# Designing a nanobody against MCOL_V222778

Picture an isoleucine on a loop, with two acids and a glycine before it and a run of nonpolar residues after it. That is our landmark on UPF0434 protein MCOL_V222778 from Mycobacteriales. Nothing here is measured in a lab: structures and outcomes alike are computed.

Our target: MIDDALLSILVCPDDRGPLVLVGSEWLYNPRLRRAYRIEDGIPVLLIDEARDVGEEEHARIMAEGRPADPR

Our starting nanobody: DVQLVESGGGLVHPGGSLRLSCAASGRTSSVHSMGWFRQAPGKDREFVAAILLSGGRTYYADSVQGRFTISRDNDKNSVYLQMNSLKPEDTAVYYCAASRLNVLASAEYYYDYWGRGTQVTVSS

In silico complex, binder last:
């Protein structure tokens, strides 16, 4: 489980921008629509391992209301 | 405060092997992952390999996959890079790097501590 302190310092390895925590398994870049997996509580921040997120999944993620900077 | 010291560099012929070592000292309990980067003259420093100190999970740059192996010895606060089937393009200064974060990452941004480097030269 990623705590708030760690999440606040994680950035996308591509654009260096903030990431959105999606459930307990993904760190999501809504700007590039790329998701990075969290495996056994460990962020895997590797550009080559990123998953591309389609427009429909993007909309669902954003509708869940947990953007990278919720405050 | 963590210090990293690399060793094991040298001159080898193509097809040869070298084993690099990196010893960490100081507040090593704060280090959760380590890796190797390399820099050839006139080029940007590039990622080579990383390892999580807990669990031992590894990741390699495509250019070295299958030829290089990163490993760790937590009792000695050390990581190693076994380099096999060396090529002239592997010629570089190899840097050990360490992170206070428990992440598997190829970007330099995540690494807080860096060694001074050890030269590896692969030449006929």
């Amino acid at each position: 489980m990623i705590d708030d302190a760690l999440l606040s310092i994680l950035v996308c390895p591509d654009d260096r921008g903030p990431l959105v925590l999606v459930g307990s398994e993904w760190l999501y870049n809504p700007r590039l629509r790329r998701a990075y997996r969290i495996e056994d509580g460990i962020p895997v921040l590797l550009i080559d391992e990123a998953r591309d997120v389609g427009e429909e999944e993007h909309a669902r993620i954003m509708a869940e209301g947990r953007p990278a900077d919720p405050r | 405060d963590v210090q990293l010291v690399e060793s094991g560099g040298g001159l080898v012929h193509p097809g040869g092997s070298l084993r690099l070592s990196c010893a960490a000292s100081g507040r090593t309990s704060s280090v959760h992952s380590m890796g190797w980067f390399r820099q050839a003259p006139g080029k940007d420093r590039e990622f080579v390999a990383a390892i999580l100190l807990s669990g031992g999970r590894t990741y390699y740059a495509d250019s070295v996959q299958g030829r290089f192996t990163i490993s760790r010895d937590n009792d000695k606060n050390s990581v190693y890079l076994q380099m096999n089937s060396l090529k002239p393009e592997d010629t570089a200064v190899y840097y050990c790097a360490a992170s206070r974060l428990n992440v598997l990452a190829s970007a330099e941004y995540y690494y807080d501590y860096w060694g001074r480097g050890t030269q590896v030269t692969v030449s006929s």

Numbering runs sequentially along each chain, with no antibody scheme. Our landmark is target Ile42. At the start, the binder's CDR2 loop meets it along with target Glu39 and Leu46, while CDR3 reaches from Ile9 through Arg16 to Pro43 and Leu45. Each trial alters the best design so far, which we call the parent.

## 1. Positions 103 and 110

We begin in CDR3 with V103L/Y110W, which is predicted to destabilize the complex. In the parent, Val103 rests on target Pro43, while Tyr110 covers target Leu10 and Leu45 and hydrogen-bonds to the backbone of Val11. The variant cannot be placed reliably. Both replacements are bigger, so crowding is plausible, but we cannot blame either alone.

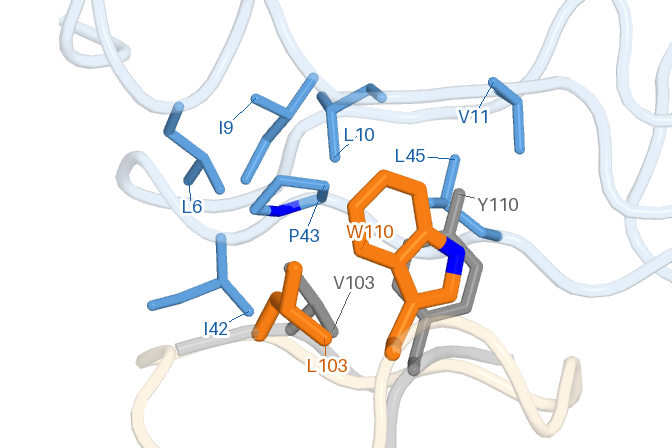
V103L/Y110W near target Leu10, Val11, Pro43 and Leu45, with old side chains gray, new ones orange and the target blue. Throughout, dashed lines are the polar contacts of just the one model drawn; the text counts only contacts that most of the models share.

## 2. Position 109

Y109E comes out behind in the prediction. The binder's Tyr109 lies against target Val11 and Arg16 and hydrogen-bonds to the backbone of Ile9. Glutamate might seem a natural partner for that arginine, but no dependable arrangement emerges. Perhaps charge is a poor substitute for a ring here.

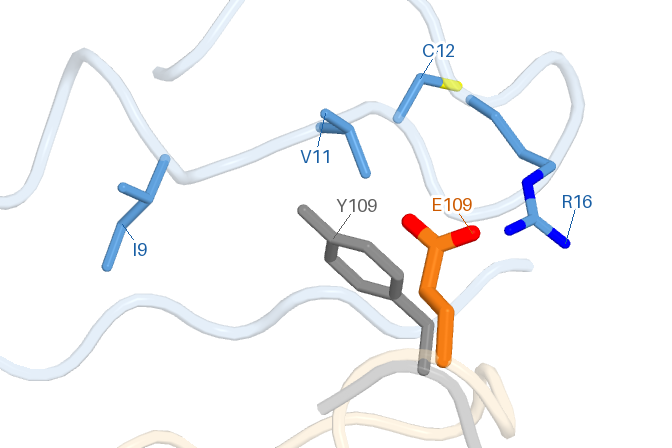
Y109E beside target Ile9, Val11 and Arg16.

## 3. Positions 101, 103 and 109

For L101F/V103I/Y109S, we get a predicted loss. It enlarges the binder side chains touching target Ile9 and Pro43 and removes the ring beside Val11. The binding geometry becomes uncertain, and the three effects cannot be separated.

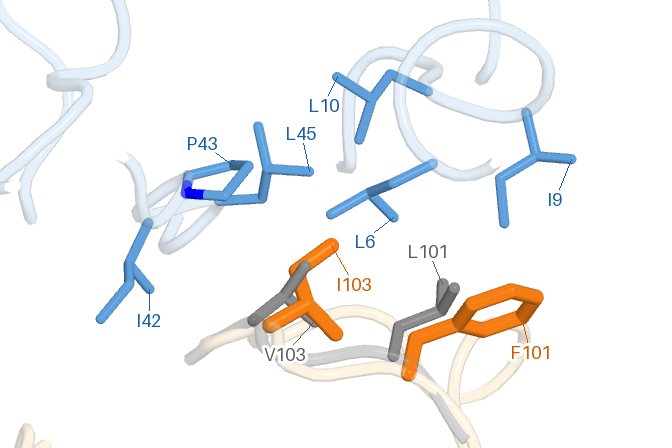
L101F and V103I near target Ile9, Leu10 and Pro43.

## 4. Position 107

A107D is predicted to stabilize the complex. The CDR3 alanine has no consistent partner, whereas aspartate touches target Pro13 and forms a salt bridge with Arg16. The likely benefit is a charge pair added without sacrificing an existing contact. This becomes the parent.

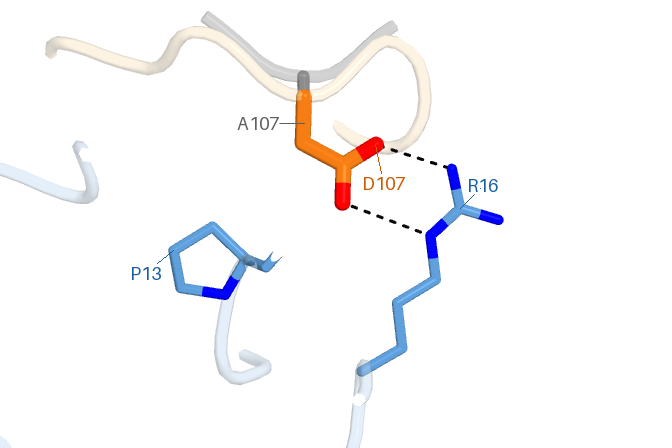
A107D with target Pro13 and Arg16.

## 5. Positions 52 and 55

Over in CDR2, L52V/G55I comes out ahead, and we keep both substitutions. Valine preserves the leucine's contact with target Ile42, and isoleucine adds one that glycine lacked, plausibly burying more nonpolar surface. Elsewhere, binder Tyr59 gains a hydrogen bond to target Asp48, binder Val103 reaches target Leu45, and binder Leu104 meets target Val44.

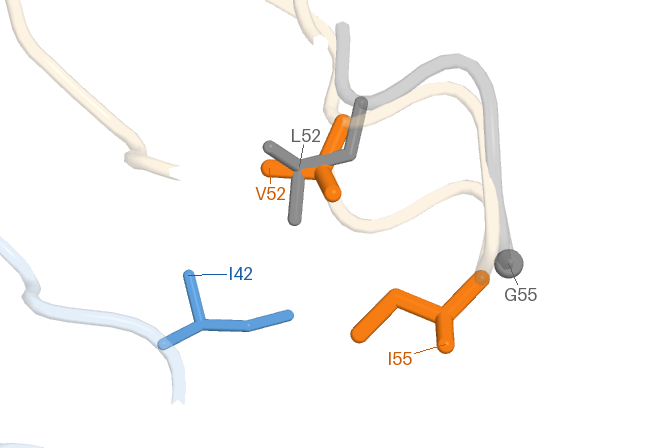
L52V/G55I around target Ile42.

## 6. Position 105

A105S brings a predicted gain and joins the parent. Alanine and serine both merely graze target Leu45 and Leu46, so local contacts do not explain it. CDR3 may settle differently, since binder Leu101 now touches target Leu6 and binder Asn102 touches target Ile42.

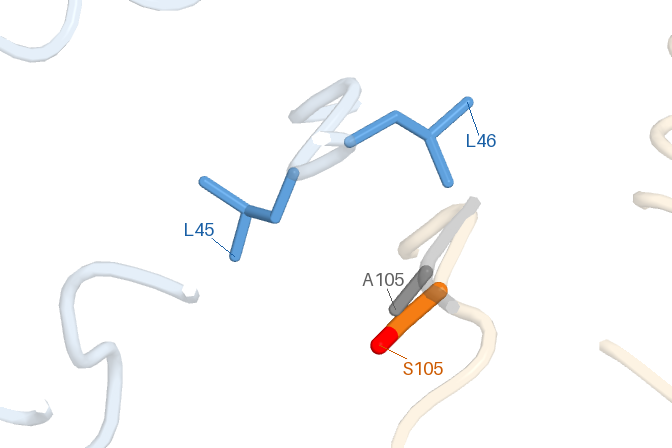
A105S near target Leu45 and Leu46.

## 7. Positions 52 and 102

V52N/N102D falls far behind in the prediction. Both original binder residues lean on target Ile42, and the variant finds no trustworthy placement. An amide may suit that greasy surface poorly, or the new acid may be repelled by target Glu39 and Asp40.

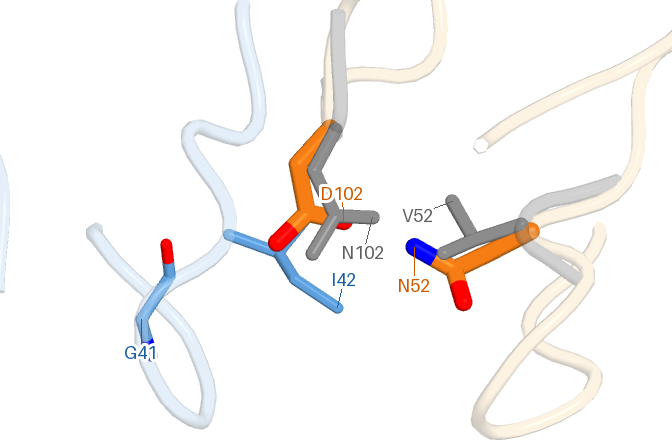
V52N/N102D laid onto the parent's pose, near target Gly41 and Ile42.

## 8. Positions 102 and 109

With N102R/Y109F, the prediction is a loss. Arginine keeps the asparagine's contact with target Ile42. Phenylalanine stays against target Val11 but, lacking a hydroxyl, gives up the hydrogen bond to the Ile9 backbone. That uncompensated loss is a possible cause, though the pair leaves it unproven.

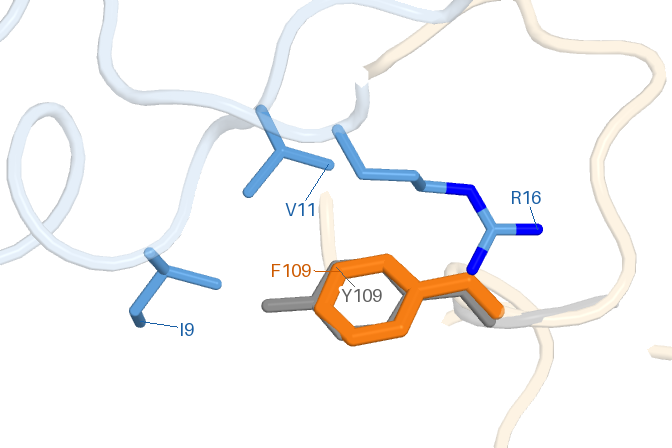
Y109F beside target Ile9, Val11 and Arg16.

## 9. Positions 52 and 57

V52T/R57H is predicted to destabilize the complex severely. Threonine still touches target Ile42. But the parent's Arg57 forms salt bridges with target Glu39 and Glu49, and histidine, shorter and mostly uncharged, only rests against Glu39. New contacts elsewhere, including a hydrogen bond from binder Ser105 to the target's Leu45 backbone, do not make up the difference. Suspicion falls on the lost bridges.

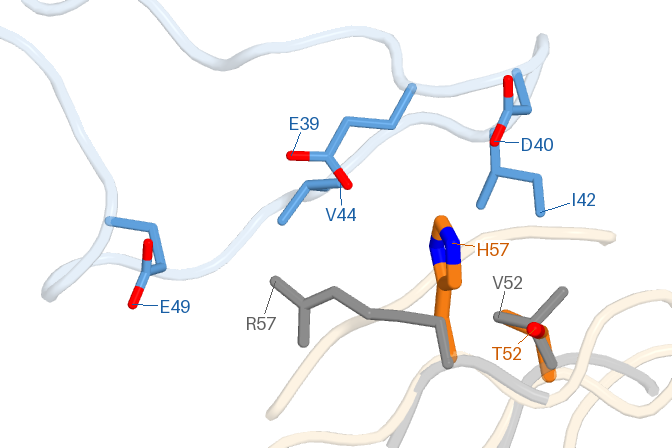
V52T/R57H with target Glu39, Ile42 and Glu49.

## 10. Position 101

L101V leaves the prediction essentially level. This CDR3 side chain trades target Leu6 for Ile9 on the same helix, apparently exchanging one hydrophobic contact for an equivalent one. The parent stays.

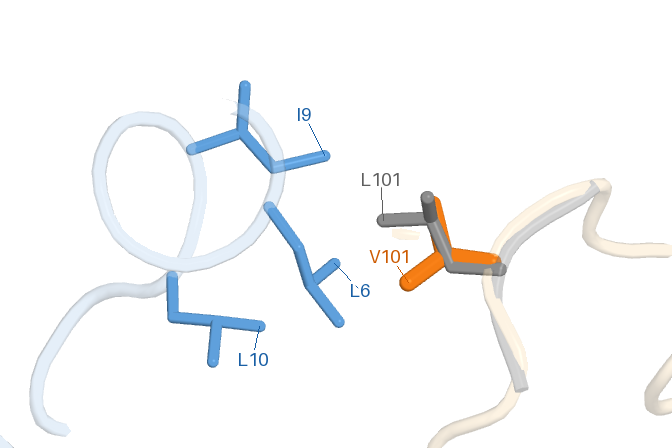
L101V near target Leu6, Ile9 and Leu10.

## 11. Positions 33 and 106

The prediction puts S33L/S106E ahead, and both carry forward. Binder position 33, in CDR1, has no lasting target contact as serine or leucine. Position 106, in CDR3, only brushes target Leu46 before and after. The contacts offer no explanation.

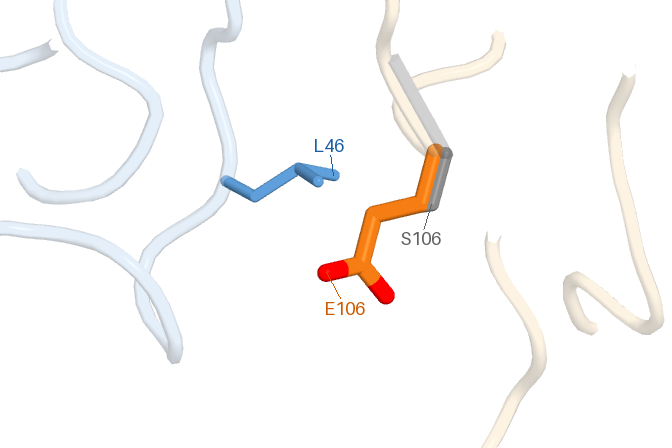
S106E beside target Leu46.

## 12. Positions 104 and 107

L104F/D107A gives a large predicted loss, and the variant's position on the target is unresolved. In the parent, Leu104 makes backbone-to-backbone hydrogen bonds with target Pro43 and Leu45, while its side chain lies on Val44 and Leu46. A bulky ring could disturb that pairing. Alanine also removes the salt bridge to target Arg16, undoing trial 4, so both substitutions may contribute.

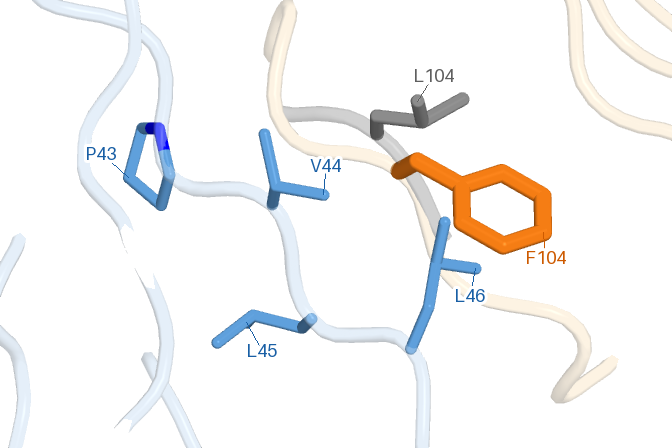
L104F laid onto the parent's pose, with target Pro43, Val44, Leu45 and Leu46.

## 13. Positions 52 and 55

V52T/I55S makes little predicted difference, and the parent stands. Threonine, shaped much like valine, holds the contact with target Ile42, while serine only skims it. So the binder's Ile55 looks dispensable here. And since threonine is tolerated, trial 9 points more firmly to the loss of binder Arg57.

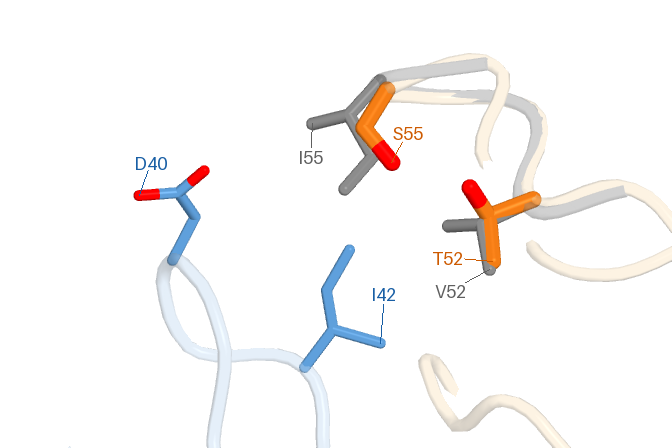
V52T/I55S near target Asp40 and Ile42.

## 14. Positions 100 to 102

R100D/L101V/N102R is predicted to stabilize the complex and becomes the parent. Binder position 100 has no regular target partner either way. Valine at 101 again swaps target Leu6 for Ile9. Arginine at 102 exchanges the asparagine's contact on target Ile42 for glancing touches with Leu6, Gly41, Ile42 and Pro43. Meanwhile, binder Val103 gains target Leu10, and binder Tyr110 loses target Leu45. L101V alone was neutral earlier, which hints at the other two or the combination, but no new salt bridge explains the gain.

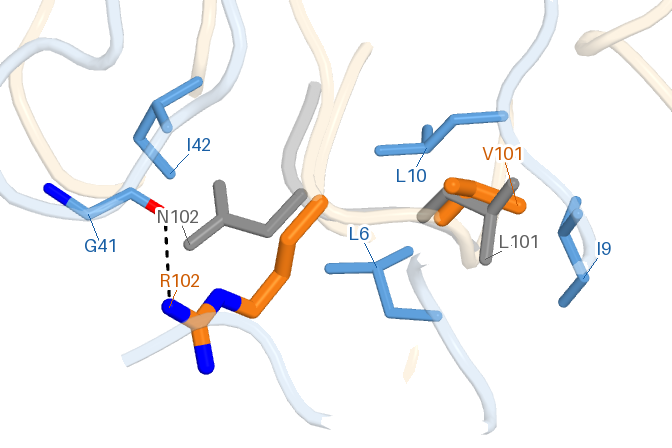
L101V and N102R near target Leu6, Ile9, Gly41 and Ile42.

## 15. Position 52

Restoring leucine with V52L comes out behind. Either side chain reaches target Ile42, but with leucine, binder Val103 loses target Leu10 and binder Tyr110 regains target Leu45. We may infer that the longer side chain shifts how the binder sits, and that a compact one fits better.

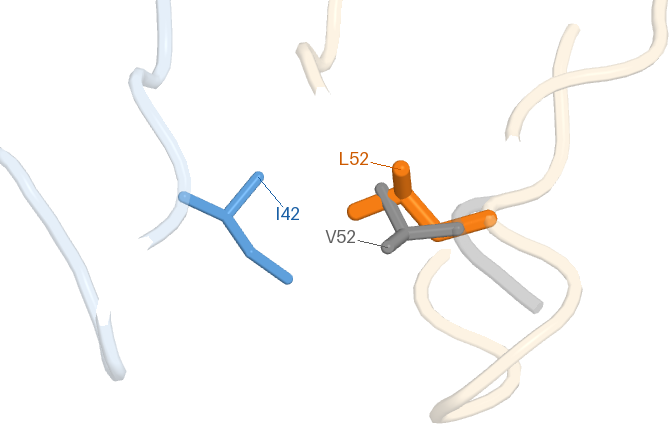
V52L against target Ile42.

## 16. Position 102

R102K is about even with the parent in the prediction, and is not kept. Lysine settles against target Ile42, where arginine touched several residues lightly. Both are long and positive, and seem interchangeable here.

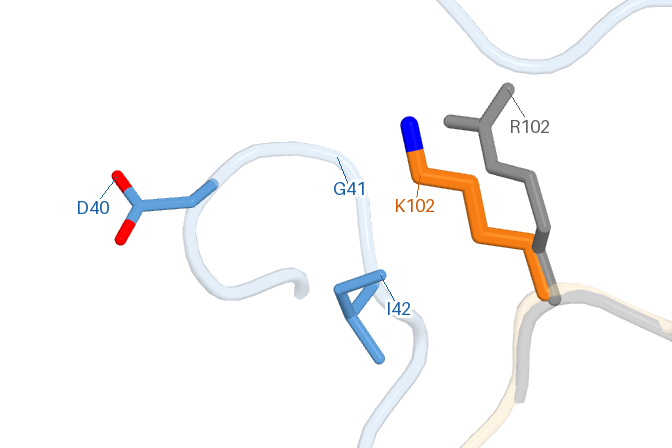
R102K near target Asp40, Gly41 and Ile42.

## 17. Positions 106 and 109

For E106D/Y109H, we see no clear predicted change, so the parent remains. Aspartate makes firmer contact with target Leu46 than glutamate does. Histidine gives up the tyrosine's contacts with target Ile9 and Val11 but hydrogen-bonds to Arg16. The bond to Ile9 is therefore not indispensable: a ring with another polar partner may serve, unless the aspartate is masking a cost.

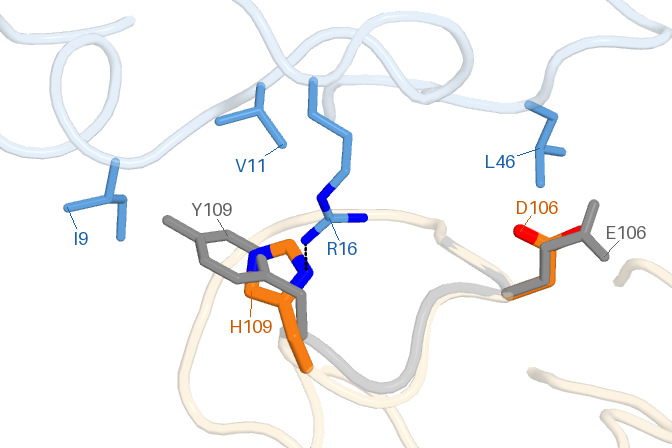
E106D/Y109H with target Ile9, Val11, Arg16 and Leu46.

## 18. Positions 54 and 57

S54D/R57N is predicted to destabilize the complex sharply. In CDR2, serine's faint contact with target Ile42 disappears, as do arginine's salt bridges with target Glu39 and Glu49. Neither replacement finds a steady partner, and binder Val103 loses target Leu10. This echoes trial 9, though adding an acid near an acidic loop may hurt too.

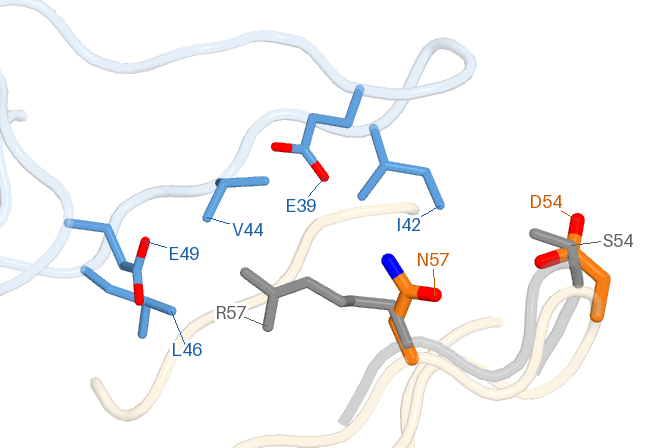
S54D/R57N near target Glu39, Ile42 and Glu49.

## What this target wants

The best design is the parent from trial 14. It carries S33L, L52V, G55I, R100D, L101V, N102R, A105S, S106E and A107D, and comes out far ahead of the start, with a confidently predicted interface.

Its sequence: DVQLVESGGGLVHPGGSLRLSCAASGRTSSVHLMGWFRQAPGKDREFVAAIVLSIGRTYYADSVQGRFTISRDNDKNSVYLQMNSLKPEDTAVYYCAASDVRVLSEDEYYYDYWGRGTQVTVSS

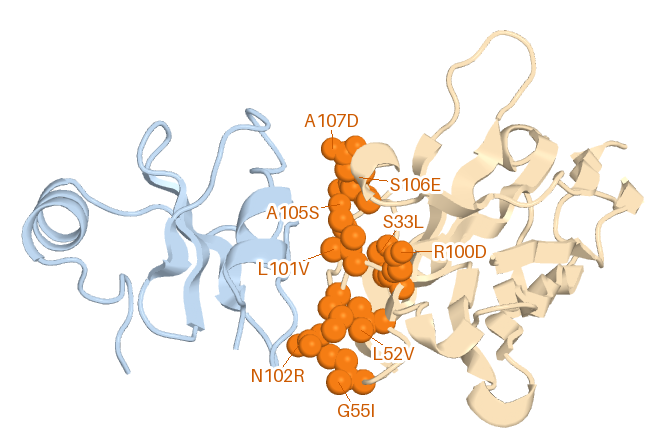
The final complex, with the target pale blue, the binder pale orange and side chains that differ from the start as orange spheres.

The predictions favor a hydrophobic center held by backbone hydrogen bonds. Binder Leu104 pairs with the backbone of target Pro43 and Leu45, while binder Val103 covers target Leu10, Pro43 and Leu45. Binder position 101 takes valine or leucine against the target's helix, and position 52 prefers something compact, valine or perhaps threonine, against target Ile42.

Around that center, they favor rings that can hydrogen-bond: binder Tyr109 and Tyr110 at the backbone of target Ile9 and Val11, with histidine a possible alternative at 109. Binder Tyr59, never varied, serves target Leu46 and Asp48. They also favor complementary charges, with binder Arg57 facing target Glu39 and Glu49, and binder Asp107 facing target Arg16.

What should we avoid? The predictions disfavor glutamate at binder position 109 and leucine at 52. With less certainty, because these substitutions came in groups, they also argue against giving up the binder's Arg57, putting asparagine at 52 or an acid at 54 or 102, and adding bulk at 101, 103, 104 or 110.